Target, dynein light chain Tctex-type 1 from Clupeocephala: MTGMEDYQNGNEGSFNSEEAETVVKECIENVVGGDDYSQSQVNKWTASIVERCLTQLVKQGKPYKYMVTCAVMQKTGAGLHTANSCYWDTAMDGSCTVRWENRTMYCVVSVFAVTVA

Starting antibody Fv: VH: QVQLQQSGPEDVKPGASVKISCKASGYSSTSSFLTWNWVKQSPGKGLEWLAHIPPFEFTDYNPSLKSRATLTVDKSSSTVYLELRSLTSEDSSVYYCARTDYYDDGEIDTYWGQGTTVTVSS VL: DIVMTQTPSSLPVSLGDQASISCRSSQSLLDSNGINLLEWYLQKPGQSPKLLIYKASNRASGVPDRFSGSGSGTDFTLKISRVEAEDLGIYYCFQLRDLPLTFGAGTKLELK

Folding the sequences together gives this model.
Amino acid sequence: MTGMEDYQNGNEGSFNSEEAETVVKECIENVVGGDDYSQSQVNKWTASIVERCLTQLVKQGKPYKYMVTCAVMQKTGAGLHTANSCYWDTAMDGSCTVRWENRTMYCVVSVFAVTVA
Amino acid sequence: QVQLQQSGPEDVKPGASVKISCKASGYSSTSSFLTWNWVKQSPGKGLEWLAHIPPFEFTDYNPSLKSRATLTVDKSSSTVYLELRSLTSEDSSVYYCARTDYYDDGEIDTYWGQGTTVTVSS
Amino acid sequence: DIVMTQTPSSLPVSLGDQASISCRSSQSLLDSNGINLLEWYLQKPGQSPKLLIYKASNRASGVPDRFSGSGSGTDFTLKISRVEAEDLGIYYCFQLRDLPLTFGAGTKLELK
Repeated sequence: MTGMEDYQNGNEGSFNSEEAETVVKECIENVVGGDDYSQSQVNKWTASIVERCLTQLVKQGKPYKYMVTCAVMQKTGAGLHTANSCYWDTAMDGSCTVRWENRTMYCVVSVFAVTVA
Repeated sequence: QVQLQQSGPEDVKPGASVKISCKASGYSSTSSFLTWNWVKQSPGKGLEWLAHIPPFEFTDYNPSLKSRATLTVDKSSSTVYLELRSLTSEDSSVYYCARTDYYDDGEIDTYWGQGTTVTVSS
Repeated sequence: DIVMTQTPSSLPVSLGDQASISCRSSQSLLDSNGINLLEWYLQKPGQSPKLLIYKASNRASGVPDRFSGSGSGTDFTLKISRVEAEDLGIYYCFQLRDLPLTFGAGTKLELK
């Protein structure tokens, strides 16, 4: 093995965040689309977004285990809070955070991909 | 203690643009998240909220800006910028930046810049 | 937009007096967790605003206990139990419940 320089860091030999972001954005739009924030719907929406994201990411057939989190919050001045921290193989593992918004709410989805090989 | 330092005063003509900076320096306790706000104060008048940046670099603007404003963040220098375009005499004001740090116990700290005077004269 | 109405616009006092400032919102400021998203600020001449009260009743760090905030929903009050010279200036209430965020017009606390 010729060592770490044989891996293409970034797009080919590691987690492709742009692909994951595209998948996630579509999942969000399919679930909440043009709706205004609704307290009665938010639990259903968050669960549906997570389930759809996991299903679509797994279908890509890449050698990852995934964790997906979703927060939907009404727009206020108090702000939106989430945080991520990982201790892993930064060359092979990755994460992305997709932010989506409409007039009445924010949606933040995080994907964590851990290589299984 | 965090200090916010804003860029200096601006004298400009109608139709011009300005870009005001707000740089954070100093020590603060570890907070869960923070937000940035911009506030306008016209001479002899009260305060008007202009815009904010919650976490994840979302941006929301007061419609009174009529899409003439852009917020940006330079994380490497802890600096936030407010760009105002197509200025008129009604934009002559003092512009403040403010940062609120939120902690896990529900407490907050709020820091304000010294203000930047913008004068638009024909 | 949520309109914030402050009364009075000017409040003349003597040092040592109790002062009371009212703020009324056109809509409830309660969020989905039952928290009032209302703040009080003091601006002294030539200075930036300073936070006094957040969440309607919590004093910010370093604010003397002679300041107290109360109220819920649409009606809020800031009280100063014994006015000191350093308390003079303009007081603003500020709602964070809905965008755009909005200030009251201010109440000037001044000596008689």

The site centred on the target's Lys75–Thr82 loop and neighbouring strands bearing Thr97, Arg99, Glu101, Tyr106 and Val108. The binder's heavy CDR-H2 lay against the strands, while CDR-H1, CDR-L1 and CDR-L3 met the loop. Binder residues are marked heavy or light and numbered sequentially along each chain; unmarked residues are the target's. Every structure and binding outcome was computed, with no experimental measurement. Each design was compared with the template, the best sequence up to that point.

The first design changed heavy Asp60 to Ser, light Leu37 to Asn and light Leu99 to Ile. Predicted affinity decreased sharply, and no reliable pose emerged. The aspartate had formed a salt bridge with Lys75, which serine cannot reproduce, while the leucines had rested against Thr76 and Lys75.

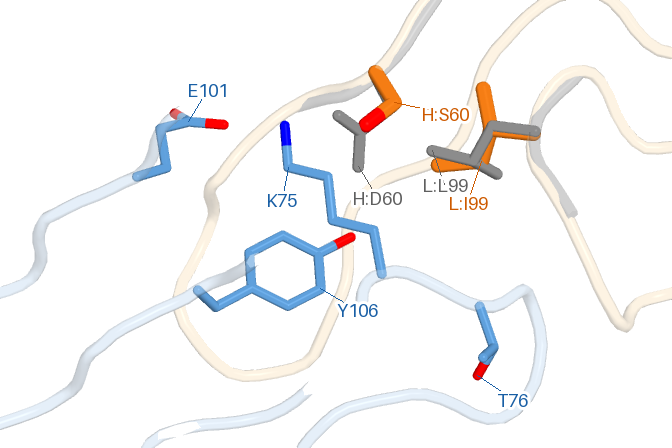
Heavy Asp60 to Ser and light Leu99 to Ile, overlaid on the template pose near Lys75 and Tyr106, with old side chains gray, new ones orange and target residues blue. Throughout, dashed lines are the polar contacts of just the one model drawn; the discussion ignores those that don't recur across predictions.

Heavy Ser32 to Tyr, heavy Thr35 to Glu, heavy Phe56 to Lys and light Ser32 to Tyr made binding much less likely, by the model. The pose was uncertain. Heavy Phe56 had covered Thr82, Thr97, Arg99 and Val108, so lysine plausibly sacrificed packing and brought positive charge beside Arg99.

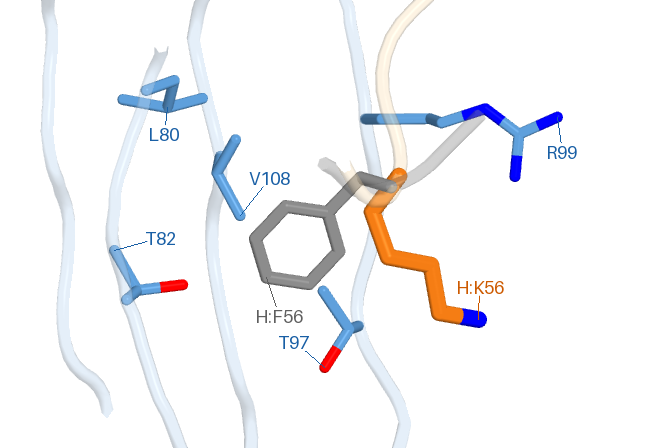
Heavy Phe56 to Lys, overlaid on the template pose near Thr97, Arg99 and Val108.

With heavy Pro54 to Leu alone, predicted affinity increased. Proline had packed against Tyr106; leucine also reached Gly79, suggesting that it better filled the space between strand and loop. Heavy Phe56 gained packing with His81, and heavy Asp60 with Tyr106. This design became the template.

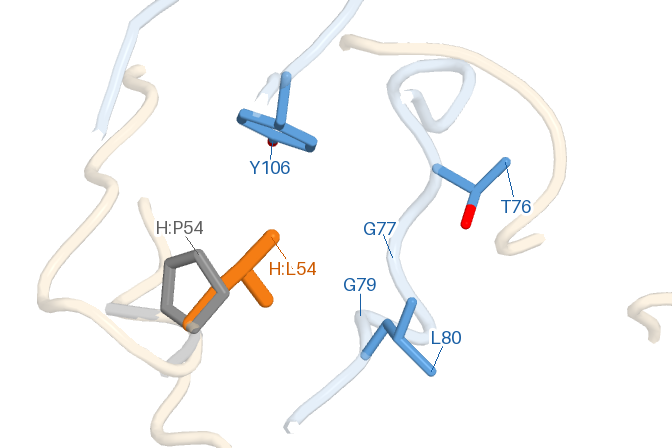
Heavy Pro54 to Leu beside Gly79 and Tyr106.

Combining heavy Leu54 to Ala, heavy Asp60 to His and heavy Asp101 to Glu caused a large decrease in predicted affinity. The complex could not be placed confidently. Alanine probably fell short of Gly79, and histidine lacked the negative charge for Lys75. Heavy Asp101 had made no consistent contact.

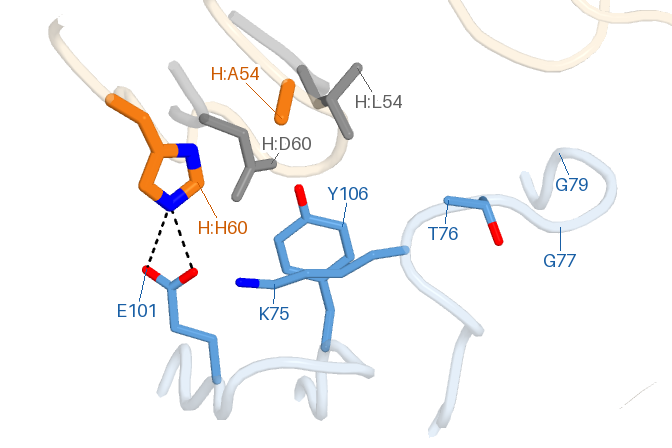
Heavy Asp60 to His and heavy Leu54 to Ala near Lys75, Gly79 and Tyr106.

The next design carried heavy Glu57 to Lys, heavy Phe58 to Ala, light Ser32 to Pro and light Leu101 to Ile. It was far less likely to bind, by the model, and had no dependable pose. Losing the heavy Phe58 ring, which had spanned Arg99, Glu101, Tyr106 and Val108, was a plausible but unisolated cause.

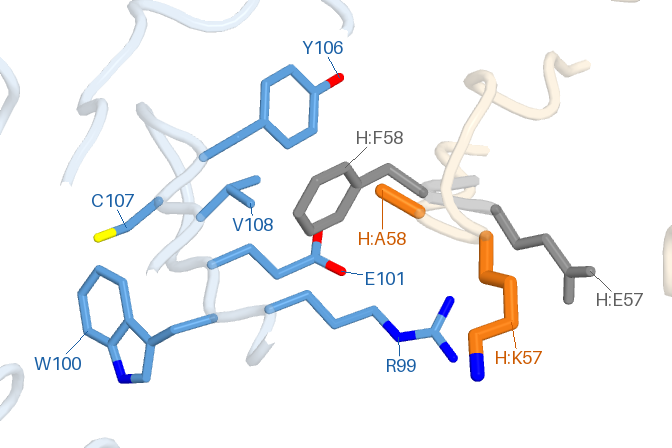
Heavy Phe58 to Ala and heavy Glu57 to Lys, overlaid on the template pose near Arg99 and Tyr106.

After heavy Thr35 to Gln, heavy Leu54 to Ile and heavy Asp60 to His, predicted affinity decreased steeply. Glutamine hydrogen-bonded to the Gly77 backbone and histidine to Glu101, but the Lys75 salt bridge disappeared and isoleucine packed only against Tyr106. Light Leu99 also lost Lys75, and light Ser32 took over from light Arg97 in bonding to Gln74. The new hydrogen bonds apparently did not compensate.

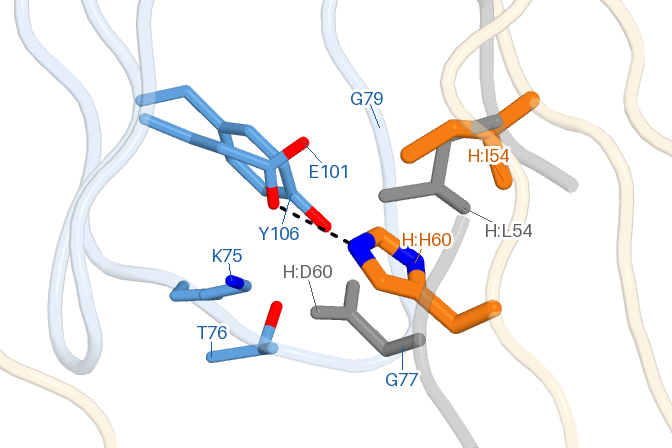
Heavy Asp60 to His and heavy Leu54 to Ile near Lys75, Glu101 and Tyr106.

The single replacement heavy Phe56 to Gln decreased predicted affinity. Phenylalanine had packed against His81, Thr97 and Val108 and made a backbone hydrogen bond to Arg99. Glutamine only grazed Thr82, Arg99 and Val108, suggesting that this patch preferred a broad ring to a flexible polar chain.

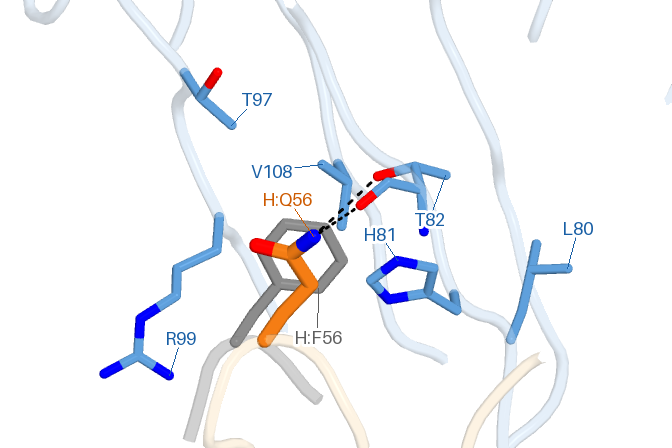
Heavy Phe56 to Gln among His81, Thr97, Arg99 and Val108.

Heavy Phe33 to Trp, heavy Phe56 to Tyr and light Ser32 to Glu together made binding more likely, by the model. Tryptophan kept the His81 packing and traded Gly79 contact for a hydrogen bond to the Ala78 backbone. Tyrosine stayed against Thr97 and Val108 while bonding to Thr82. Glutamate bonded to Tyr37 and packed against Gln39, which serine had only brushed. Any of these could have contributed, and all three entered the template.

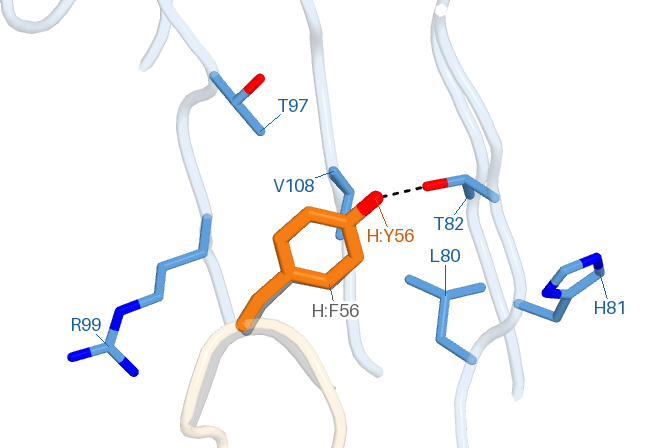
Heavy Phe56 to Tyr beside Thr82, Thr97 and Val108.

A large decrease in predicted affinity followed heavy Phe58 to Trp, light Leu96 to Ile and light Leu99 to Val. No trustworthy pose was obtained. The bulkier ring may have fitted the strands poorly, or the β-branched side chains may have disturbed CDR-L3, where light Leu96 had bonded backbone to backbone with Gly77.

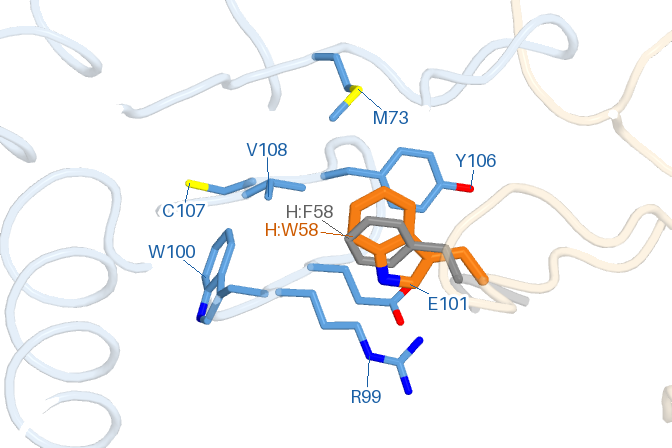
Heavy Phe58 to Trp near Arg99, Trp100 and Tyr106.

Four heavy replacements, Leu54 to Ile, Thr59 to Lys, Tyr103 to Phe and Ile108 to Val, increased predicted affinity and were carried forward. Isoleucine here retained both Gly79 and Tyr106, and heavy Asp60 gained packing against Lys75. Lysine, like threonine, scarcely reached Glu101, and the other two positions made no steady contact. These contacts did little to explain the gain.

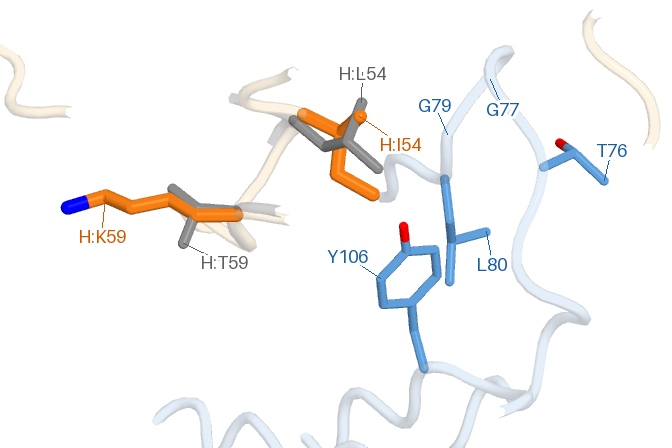
Heavy Leu54 to Ile and heavy Thr59 to Lys, with Gly79 and Tyr106.

With heavy Thr35 to Gln, heavy Pro55 to Met, heavy Asp60 to His and light Glu32 to Ser, the model made binding far less likely. The pose was unresolved. The replaced side chains had supplied packing on Leu80 and His81, the Lys75 salt bridge and the Tyr37 hydrogen bond, so several losses may have combined.

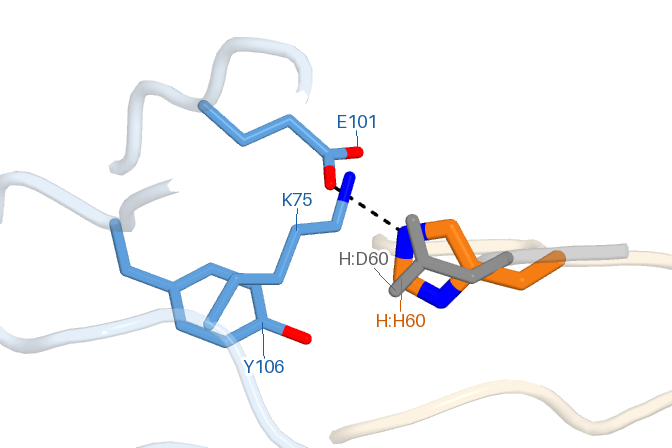
Heavy Asp60 to His near Lys75, Glu101 and Tyr106.

Predicted affinity decreased greatly with heavy Ser32 to Asn, heavy Phe58 to Trp and light Leu37 to Gln. Asparagine remained marginal at His81, tryptophan lost the packing on Trp100 and Glu101, and glutamine left Thr76. Heavy His52 no longer bonded to Tyr106, and heavy Tyr56 lost its Thr97 packing and Arg99 hydrogen bond, consistent with a larger ring unsettling CDR-H2.

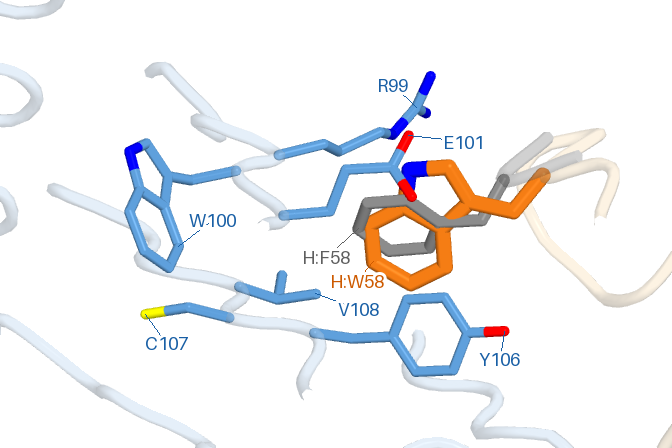
Heavy Phe58 to Trp beside Arg99, Tyr106 and Val108.

Another design made four heavy replacements: Thr35 to Gln, Pro55 to Met, Asp60 to His and Tyr102 to Gly. By the model, it was much less likely to bind. Histidine offered hydrogen bonds to Lys75 and Glu101 but no salt bridge, methionine only skimmed Leu80 and Arg99, and glycine gave up Ala78. The pose shifted, separating heavy His52 and heavy Ile54 from Tyr106.

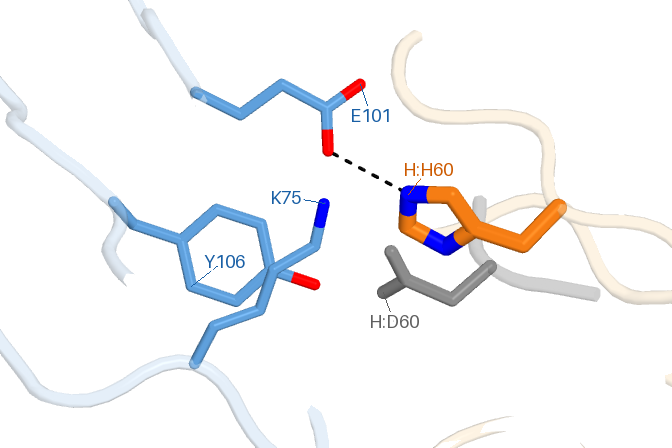
Heavy Asp60 to His with Lys75, Glu101 and Tyr106.

Reverting light Glu32 to Ser alone produced a large decrease in predicted affinity. The contacts with Tyr37 and Gln39 vanished, and the binder adopted a different pose, with serine faintly touching Val31, Val32, Gly33 and Asp35. Glutamate therefore appeared to anchor this template's orientation, although earlier templates had occupied the site with serine.

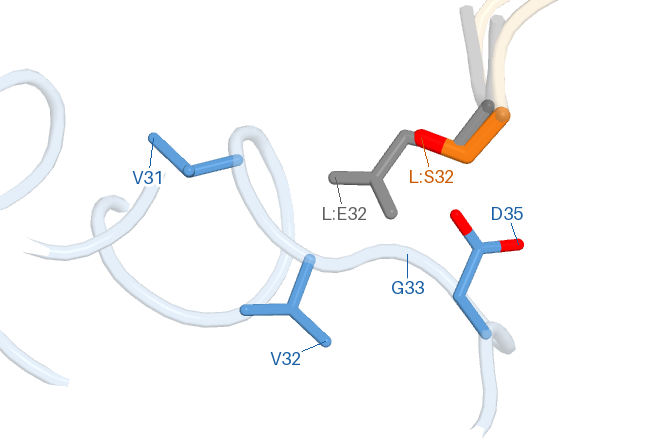
Light Glu32 to Ser, with the template overlaid on the new pose near Val31, Val32, Gly33 and Asp35.

Heavy Thr35 to Glu, heavy Tyr102 to Ile and light Arg97 to Lys left binding far less likely, by the model, with no settled pose. Tyrosine had packed against Ala78 and arginine had bonded to Gln74. Both contacts may have suffered, and glutamate would have brought charge beside the uncharged Gly77 and Ala78.

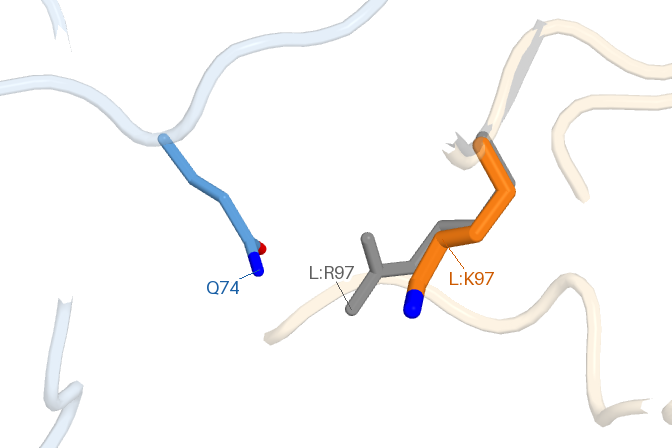
Light Arg97 to Lys, overlaid on the template pose near Gln74.

For heavy His52 to Val, heavy Phe58 to Asp and heavy Asp60 to Glu, predicted affinity decreased heavily. No credible pose was found. Valine could not keep the side-chain hydrogen bond to Tyr106, and aspartate put negative charge near Glu101 in place of a ring. Glutamate preserved its position's charge, but its separate effect was unknown.

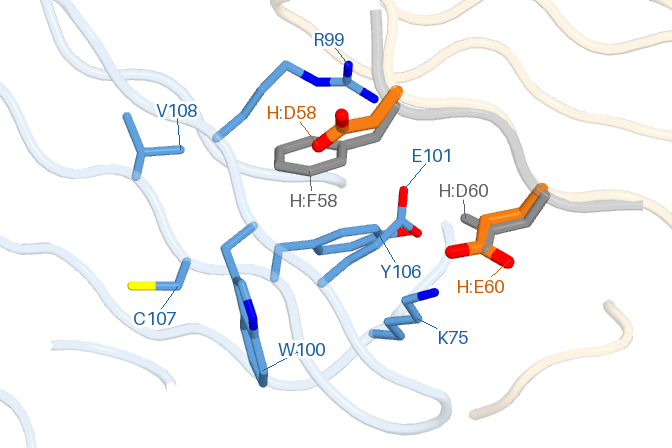
Heavy Phe58 to Asp and heavy Asp60 to Glu, overlaid on the template pose near Lys75, Glu101 and Tyr106.

The best design overall carried heavy Trp33, Ile54, Tyr56, Lys59, Phe103 and Val108, with light Glu32. Its predicted affinity was far above that of the start, and its modelled interface was moderately confident.

Final sequence: VH: QVQLQQSGPEDVKPGASVKISCKASGYSSTSSWLTWNWVKQSPGKGLEWLAHIIPYEFKDYNPSLKSRATLTVDKSSSTVYLELRSLTSEDSSVYYCARTDYFDDGEVDTYWGQGTTVTVSS VL: DIVMTQTPSSLPVSLGDQASISCRSSQSLLDENGINLLEWYLQKPGQSPKLLIYKASNRASGVPDRFSGSGSGTDFTLKISRVEAEDLGIYYCFQLRDLPLTFGAGTKLELK

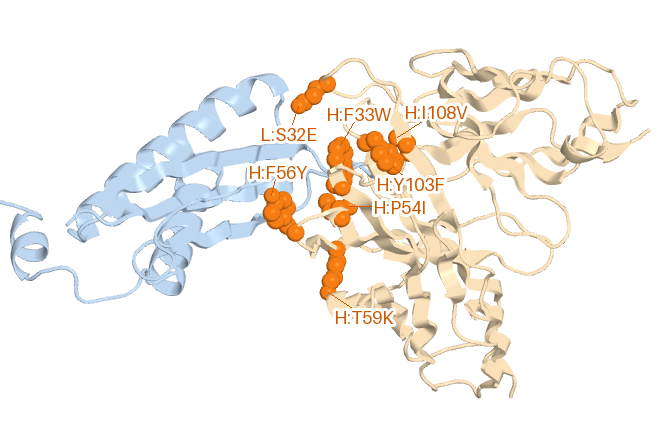
The final complex, with the target pale blue, the binder pale orange and side chains differing from the start as orange spheres.

The predictions favored a branched aliphatic residue at heavy 54, between Gly79 and Tyr106, an aromatic ring at heavy 56, over Thr97 and Val108, and glutamate at light 32, reaching Tyr37. Single replacements supported these three positions. Evidence from combined replacements favored phenylalanine at heavy 58 across the strands, aspartate at heavy 60 for Lys75, and tryptophan at heavy 33 beside Ala78 and His81. Heavy His52, Pro55 and Tyr102, light Arg97 and the light-chain leucines along Lys75–Gly77 completed the interface. The predictions argued against flexible polar residues at heavy 56 and serine at light 32 in the final setting and, less directly, against resizing heavy Phe58, removing the charge at heavy 60 or enlarging heavy Thr35.